Engineer: The target is the Orf2 protein of an IS66 family element from Gammaproteobacteria.

Target sequence: MLMPHAIWLAREPTDMRRGIDTLTRLADEYLPSPLPPGTAVVFCNKARSRIKVLQWDKHGVWLCTRRLHQGHFTWPRPGDTAWPLTAEQFAWLTKGVDWQQVEGLDLPGWET

Starting minibinder sequence: DRNVRVDVEIISEDGNEEVEITYRGPVPGYNPDFDLSEFPGLQYWLDLFINSNSENTYEVRIYVYDADTGEKLREKTFTFYQEPQ

Co-folded model of the target and the binder:
Amino acid sequence: MLMPHAIWLAREPTDMRRGIDTLTRLADEYLPSPLPPGTAVVFCNKARSRIKVLQWDKHGVWLCTRRLHQGHFTWPRPGDTAWPLTAEQFAWLTKGVDWQQVEGLDLPGWET
Amino acid sequence: DRNVRVDVEIISEDGNEEVEITYRGPVPGYNPDFDLSEFPGLQYWLDLFINSNSENTYEVRIYVYDADTGEKLREKTFTFYQEPQ
């Protein structure tokens, strides 16, 4: 699976102990049904020290976790809807705090 | 094709970069000797999460399970060195 076709952030903090099956069900609650192949949904814990990226296509499901030892991810404030990203924004988001400062990213409604 | 779960752990030598990847789905004609480094989804996540601007050594551990039975099919560990770009 290469770059996702559509990327969404789950705005509510998520329990990072959850696995593929539970996160897939949560993703269905955030997004219109049916979800297109290649869609990625990103979850973050309350401390914003970990993200989980759930991506699926017609073949299988990927769950990818990145943890920061220092700093935290920039994330939208909690809400009841998912937040769409472009592929470029996704690539910067996954690098963590240092990338937000370098790119001058200004996303109103986000916590830094 | 065999339905598998692949778990991957990636840890930098300095401990500052930690990535966990799980795949669940088919793998064509499971072969215990197949080269996991050619698994296309894995390379995408490596390129995305590993900082290409840092000099680091990474330890990669890969575990493959039968998704239906839970049987451990394969385990592989390797290291690679990343030069800054």
């Amino acid at each position: 699976m290469l770059m996702p076709h559509a990327i969404w952030l789950a705005r509510e903090p998520t329990d990072m102990r959850r696995g593929i099956d539970t996160l897939t069900r949560l993703a269905d609650e955030y997004l219109p049904s049916p979800l297109p192949p290649g869609t990625a949904v990103v979850f973050c814990n309350k401390a914003r020290s970990r993200i989980k990226v759930l991506q699926w296509d017609k073949h299988g499901v990927w769950l990818c976790t990145r943890r920061l030892h220092q700093g935290h991810f920039t994330w939208p404030r909690p809400g009841d809807t998912a937040w769409p990203l472009t592929a470029e924004q996704f690539a910067w988001l996954t690098k963590g705090v240092d990338w937000q400062q370098v790119e001058g990213l200004d996303l109103p409604g986000w916590e830094t | 094709d065999r339905n598998v779960r692949v778990d991957v752990e990636i840890i930098s030598e300095d401990g500052n970069e930690e990535v966990e990847i799980t795949y669940r789905g088919p793998v064509p004609g499971y072969n215990p000797d197949f080269d996991l480094s050619e698994f296309p989804g894995l390379q995408y996540w490596l390129d995305l999460f590993i900082n290409s601007n840092s000099e680091n050594t990474y330890e990669v551990r890969i575990y493959v399970y039968d998704a239906d039975t839970g049987e451990k099919l394969r385990e592989k560990t390797f290291t690679f060195y990343q030069e800054p770009q």

Analyst: All structures and effects on binding here are computed, not measured.

Engineer: What does Asn53Asp in the binder do to target engagement?

Analyst: Probably little, so the starting design stays the baseline. Neither side chain holds a steady target contact from this loop position. Two backbone hydrogen bonds disappear at no apparent cost, from binder Gly15 to target His69 and from binder Glu18 to target Arg67.

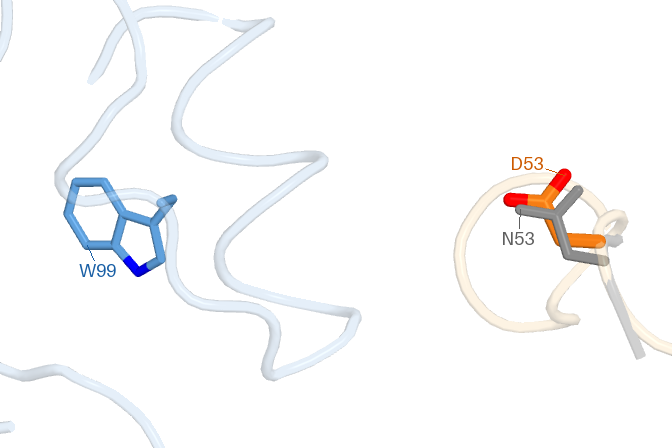
Asn53Asp is shown with target Trp99, with the old side chain gray, the new one orange and the target blue. Here and below, any dashes link polar atoms that lie close in one sampled model; the discussion ignores those that don't recur across predictions.

Engineer: Is Gly15Tyr likely to harm binding?

Analyst: Yes, likely severely. The loop glycine's backbone hydrogen-bonds to target His69, whereas the variant cannot be placed reliably. That bond seemed dispensable in the previous trial, so the loop may instead need glycine's small size or flexibility.

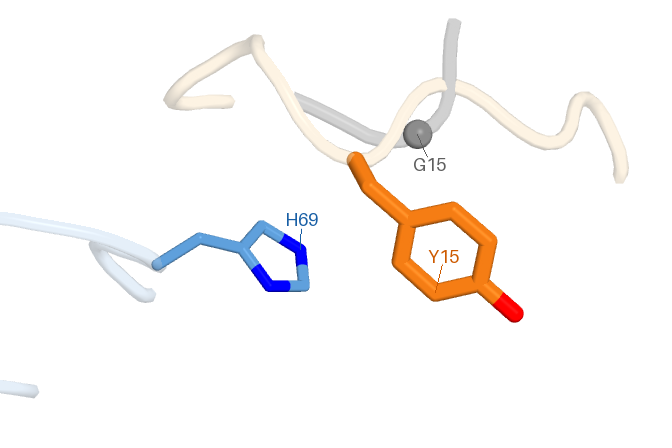
Gly15Tyr is laid onto the baseline pose with target His69.

Engineer: Would swapping the baseline for Thr22His improve our hit?

Analyst: No, a large setback is predicted, with no convincing bound structure. Thr22, in the binder's second strand, packs against target Ile20 and pairs backbones with target Leu63. Threonine's branched side chain favors strands, and histidine may support that pairing less well.

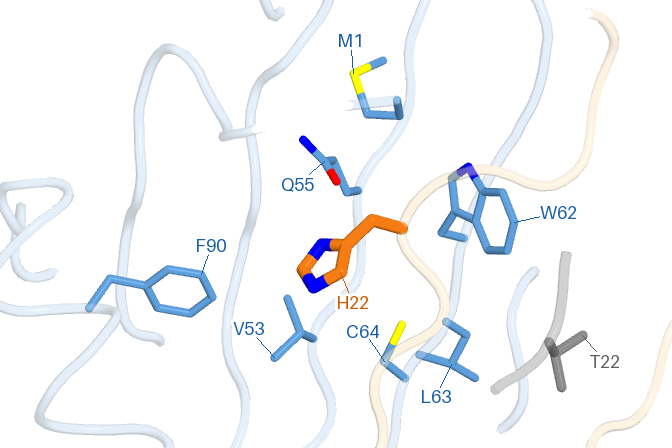
Thr22His is overlaid on the baseline pose with target Trp62, Leu63 and Cys64.

Engineer: Is Asn16Ser+Tyr44Leu predicted to bind more weakly than the baseline, or more strongly?

Analyst: Far more weakly, the prediction says, and its placement is uncertain. Binder loop residue Asn16 only grazes target His69, while helical Tyr44 lies against target Leu2, Met3 and Pro4. Losing that broad ring is a plausible cause, though neither substitution is isolated.

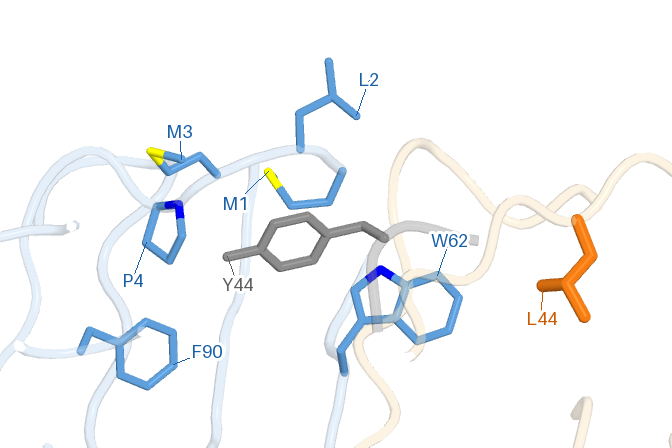
Tyr44Leu is laid onto the baseline pose with target Leu2, Met3 and Pro4.

Engineer: True or false: Phe49Tyr is expected to weaken binding.

Analyst: True, predicted binding falls sharply, and no dependable complex emerges. Phe49, on the binder's helix, contacts target Cys64, Arg66 and Thr94, and its backbone hydrogen-bonds to that arginine. Tyrosine adds only a hydroxyl, suggesting the site lacks room or a polar partner for it.

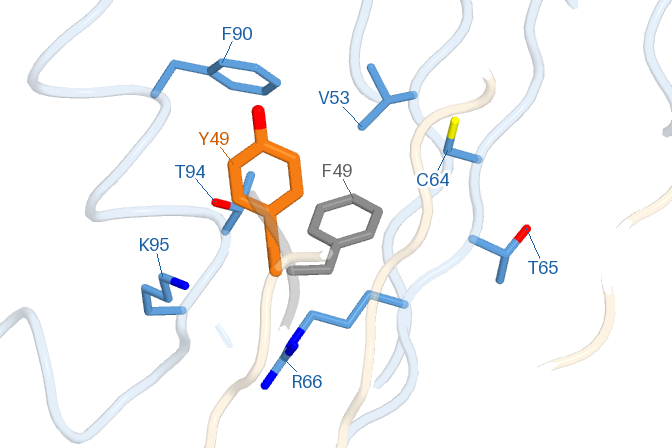
Phe49Tyr is overlaid on the baseline pose with target Cys64, Arg66 and Thr94.

Engineer: Predict the consequence of Gly15Gln+Phe49Asp for engagement.

Analyst: Probably much weaker engagement, without a trustworthy pose. Aspartate puts a charge where the binder's ring met target Cys64 and Thr94, and glutamine adds bulk to the loop by target His69. Either could be responsible.

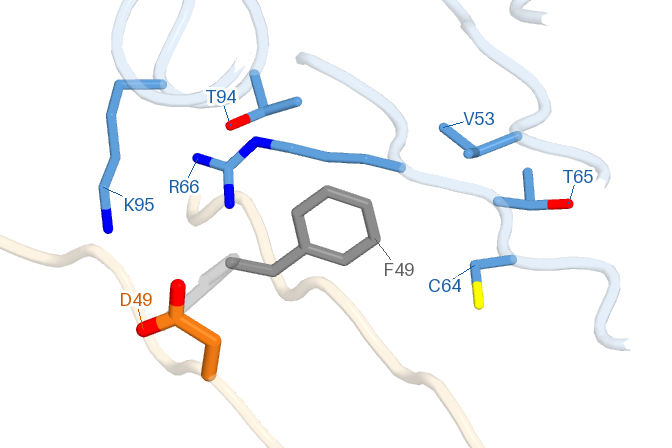
Phe49Asp is laid onto the baseline pose with target Cys64, Arg66 and Thr94.

Engineer: Is Thr22Tyr likely to be harmful?

Analyst: Yes, likely very harmful. As with histidine, the binder finds no clear seat on the target. Both results suggest that a bulky ring fits poorly where threonine meets target Ile20 and pairs with Leu63.

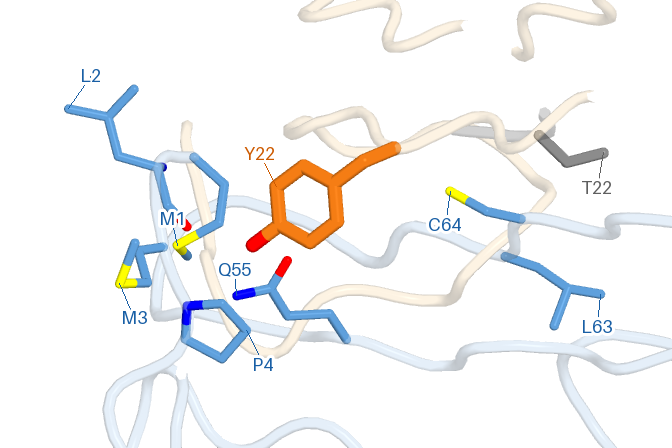
Thr22Tyr is overlaid on the baseline pose with target Gln55, Leu63 and Cys64.

Engineer: Would moving to Val19Leu+Leu42Tyr improve our hit?

Analyst: No, expect a major setback. The binder's strand residue Val19 brushes target Thr65, and its helical Leu42 brushes target Trp62. Larger side chains might crowd the interface or the binder's own fold, but there is no reliable pose to tell us.

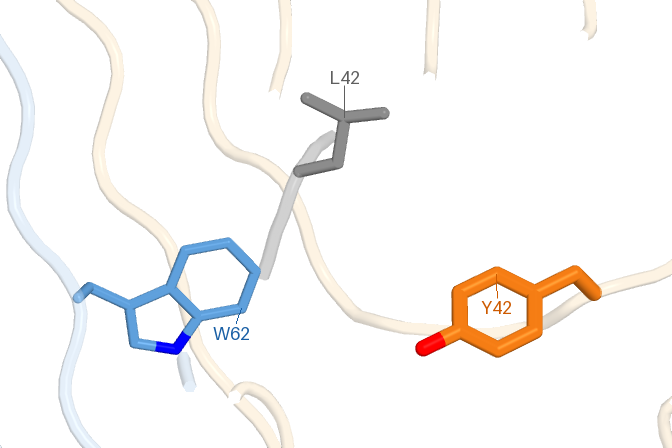
Leu42Tyr is laid onto the baseline pose with target Trp62.

Engineer: Is Arg24Ile+Asn53Leu expected to bind more weakly or more strongly?

Analyst: Stronger binding is predicted, and it becomes the baseline. Binder position 24 keeps its backbone pairing with target Val61 but trades a salt bridge to target Asp21 for hydrophobic packing against Ile20. Binder Leu53 lightly touches target Arg66, which gains a salt bridge from binder Glu17. Added nonpolar contact may help, but neither substitution can take the credit alone.

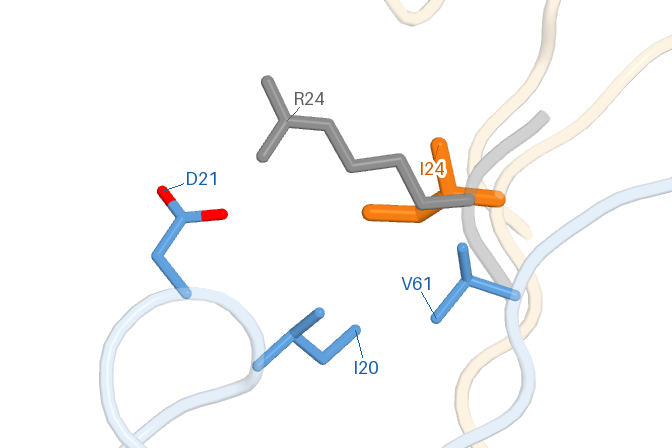
Arg24Ile is shown with target Ile20, Asp21 and Val61.

Engineer: True or false: Glu18Ser+Leu53Tyr is expected to make a weaker binder.

Analyst: True, it is predicted to be weaker. Serine keeps the binder strand's backbone bond to target Arg67 but loses the salt bridge. Binder Tyr53 reaches target Trp92 and Val97, while binder Trp45 loses its packing against target Pro4 and Ala40 and its hydrogen bond to target Gln55. Those losses may outweigh the new packing.

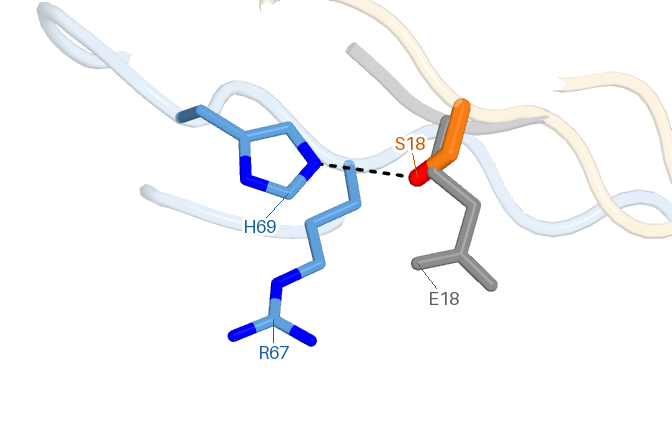
Glu18Ser is shown with target Arg67 and His69.

Engineer: What should Glu20Ala+Asn51Gln do to engagement?

Analyst: Probably little, so the baseline stands. Binder position 20 bonds to target Thr65 through its backbone, which alanine preserves. On the binder's helix, either amide at position 51 only skims target Lys95.

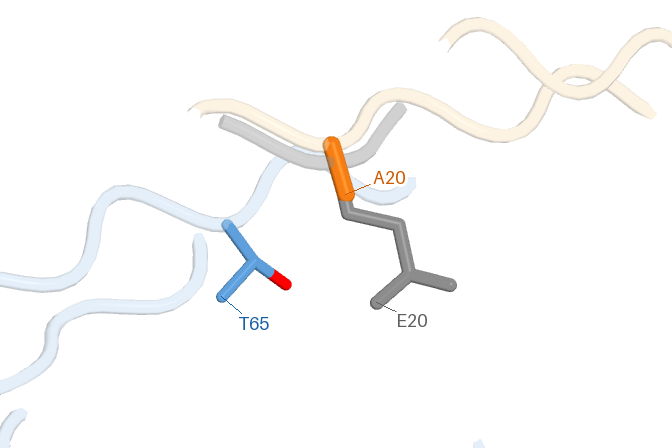
Glu20Ala is shown with target Thr65.

Engineer: Is Leu48Tyr+Leu53Ala likely to hurt binding?

Analyst: Yes, likely a great deal. Leu48 on the binder's helix nestles against target Phe90, Ala91 and Thr94. Tyrosine gains a hydrogen bond to that threonine but loses the phenylalanine, while Ala53 gives up the light touch on target Arg66. Binder Trp45 and Phe49 also shed contacts, so the pair may loosen the helix's hydrophobic fit.

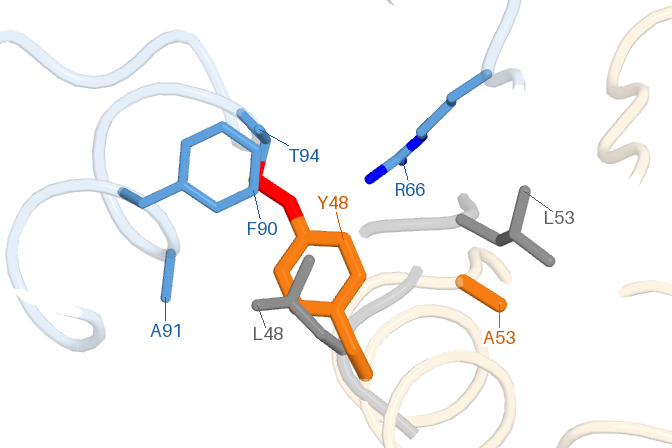
Leu48Tyr+Leu53Ala is shown with target Arg66, Phe90, Ala91 and Thr94.

Engineer: Would swapping the baseline for Glu18Asp improve our hit?

Analyst: No, it is predicted to be a lateral change, and Glu18 stays. The shorter acid retains both the backbone bond and the salt bridge to target Arg67, which may explain the tolerance.

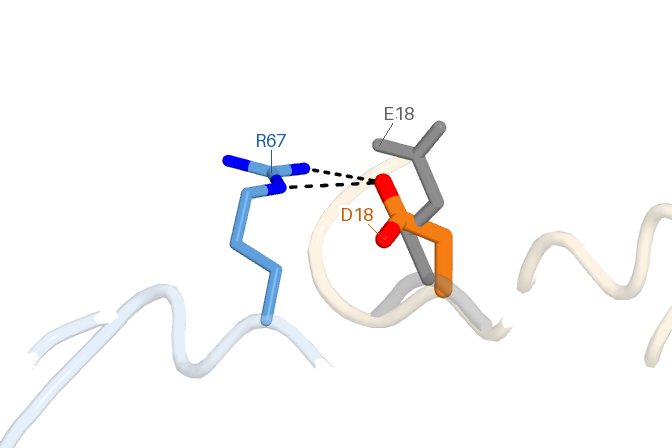
Glu18Asp is shown with target Arg67.

Engineer: Is Glu18Asn+Leu53His predicted to be weaker than the baseline, or stronger?

Analyst: Much weaker, most likely. Neutral Asn18 keeps the backbone bond to target Arg67 without the salt bridge, His53 makes no lasting contact, and binder Trp45 loses target Pro4 and Ala40. Each variant replacing binder Leu53 has fared worse, hinting that leucine matters, but each carries a second substitution.

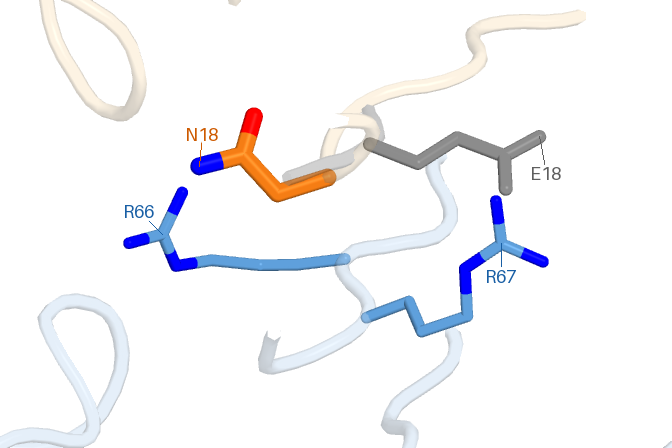
Glu18Asn is shown with target Arg66 and Arg67.

Engineer: True or false: Ile21Met is expected to weaken binding.

Analyst: False, predicted binding strengthens, and Met21 joins the baseline. From the binder's second strand, isoleucine was packing against target Cys64, whereas methionine also reaches target Trp62. Its longer, flexible chain may fit this nonpolar surface better, even though binder Phe49 loses target Ile51 and Val53.

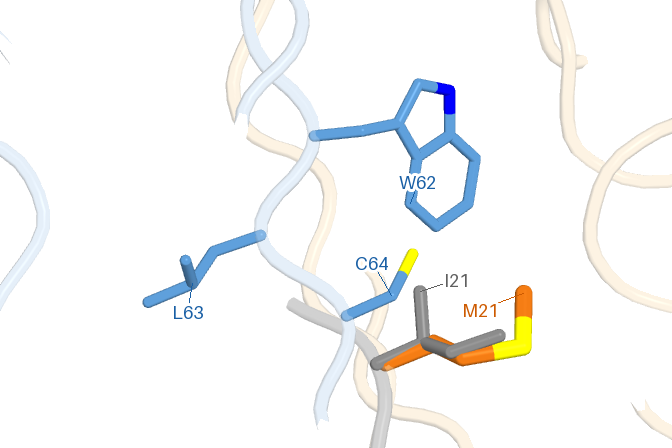
Ile21Met is shown with target Trp62, Leu63 and Cys64.

Engineer: Predict the consequence of Val19Tyr for engagement.

Analyst: Probably far weaker engagement. Valine only grazes target Thr65 and Arg66. Tyrosine packs against that arginine and hydrogen-bonds to it, but binder Glu17 loses its salt bridge there. Binder Asn16 and Trp45 also lose target His69 and Pro4, respectively. The larger side chain may gain its contacts by displacing others.

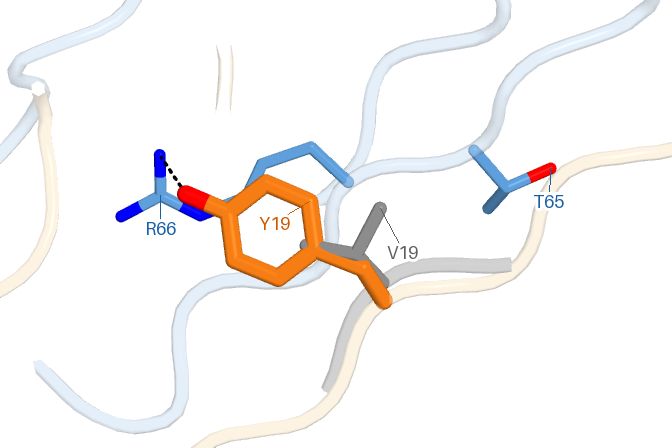
Val19Tyr is shown with target Thr65 and Arg66.

Engineer: Is Gly25Gln likely to harm binding?

Analyst: No, it is likely beneficial, and it enters the baseline. Local contacts don't explain why: the strand glycine brushes target His59 and Gly60, and glutamine only His59. Elsewhere, binder Tyr23 gains packing against target Val61, binder Glu17 gains a backbone hydrogen bond to target His69, and binder Glu18 switches its salt bridge from target Arg67 to Arg66. The strand may settle slightly differently.

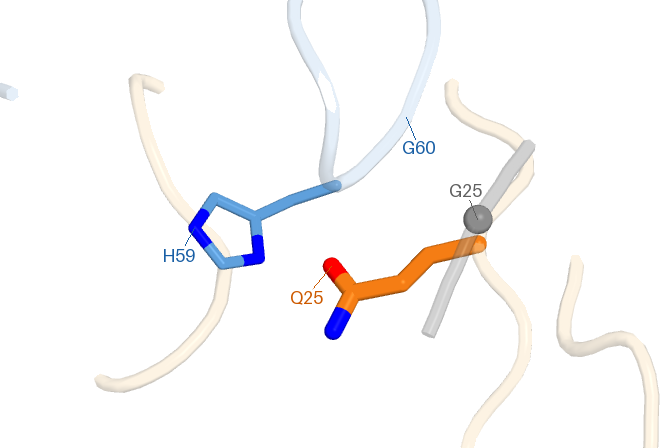
Gly25Gln is shown with target His59 and Gly60.

Engineer: Would adopting Glu18Val+Glu20Gln improve our hit?

Analyst: No, the prediction is a sideways move, so the baseline holds. Salt bridges to target Arg66 and Arg67 vanish, while backbone bonds to target Arg67 and Thr65 persist. Strand pairing seems to matter more here than charge.

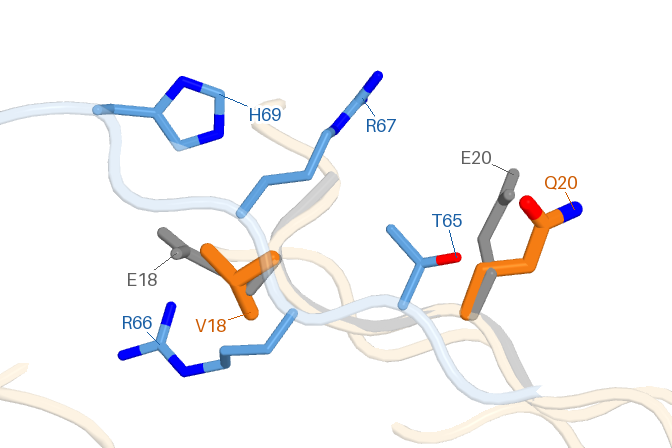
Glu18Val+Glu20Gln is shown with target Thr65, Arg66, Arg67 and His69.

Engineer: Which design is best overall?

Analyst: The one carrying Ile21Met+Arg24Ile+Gly25Gln+Asn53Leu, which is predicted to bind far better than the start.

Its sequence: DRNVRVDVEIISEDGNEEVEMTYIQPVPGYNPDFDLSEFPGLQYWLDLFINSLSENTYEVRIYVYDADTGEKLREKTFTFYQEPQ

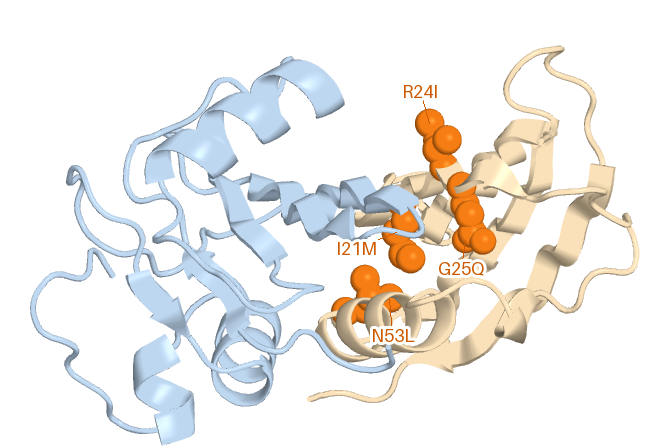
The whole final complex has the target in pale blue, the binder in pale orange and the side chains that differ from the start as orange spheres.

Engineer: What does this target want from a binder?

Analyst: The predictions favor a paired strand and a hydrophobic helix face. Binder positions 18, 20, 22 and 24 pair backbones with target Arg67, Thr65, Leu63 and Val61, and the acids at 18 and 20 appear optional in the best design. Along that strand, methionine is favored at 21, against target Trp62 and Cys64, with compact threonine at 22 and glutamine at 25. Nonpolar Ile24 and Leu53 are supported as a pair.

On the binder's helix, aromatic Tyr44 covers target Leu2 through Pro4, aliphatic Leu48 meets target Phe90, and Phe49 sets a nonpolar ring against target Cys64 and Arg66. Binder Trp45 spans a broad patch including target Val53, Trp62 and Phe90, though no trial varies it.

The predictions argue against enlarging binder Gly15 or Val19, placing rings at 22, or adding polarity at 49, and they suggest caution at 42, 44, 48 and 53. A new hydrogen bond is no assurance of improvement when the surrounding packing is lost.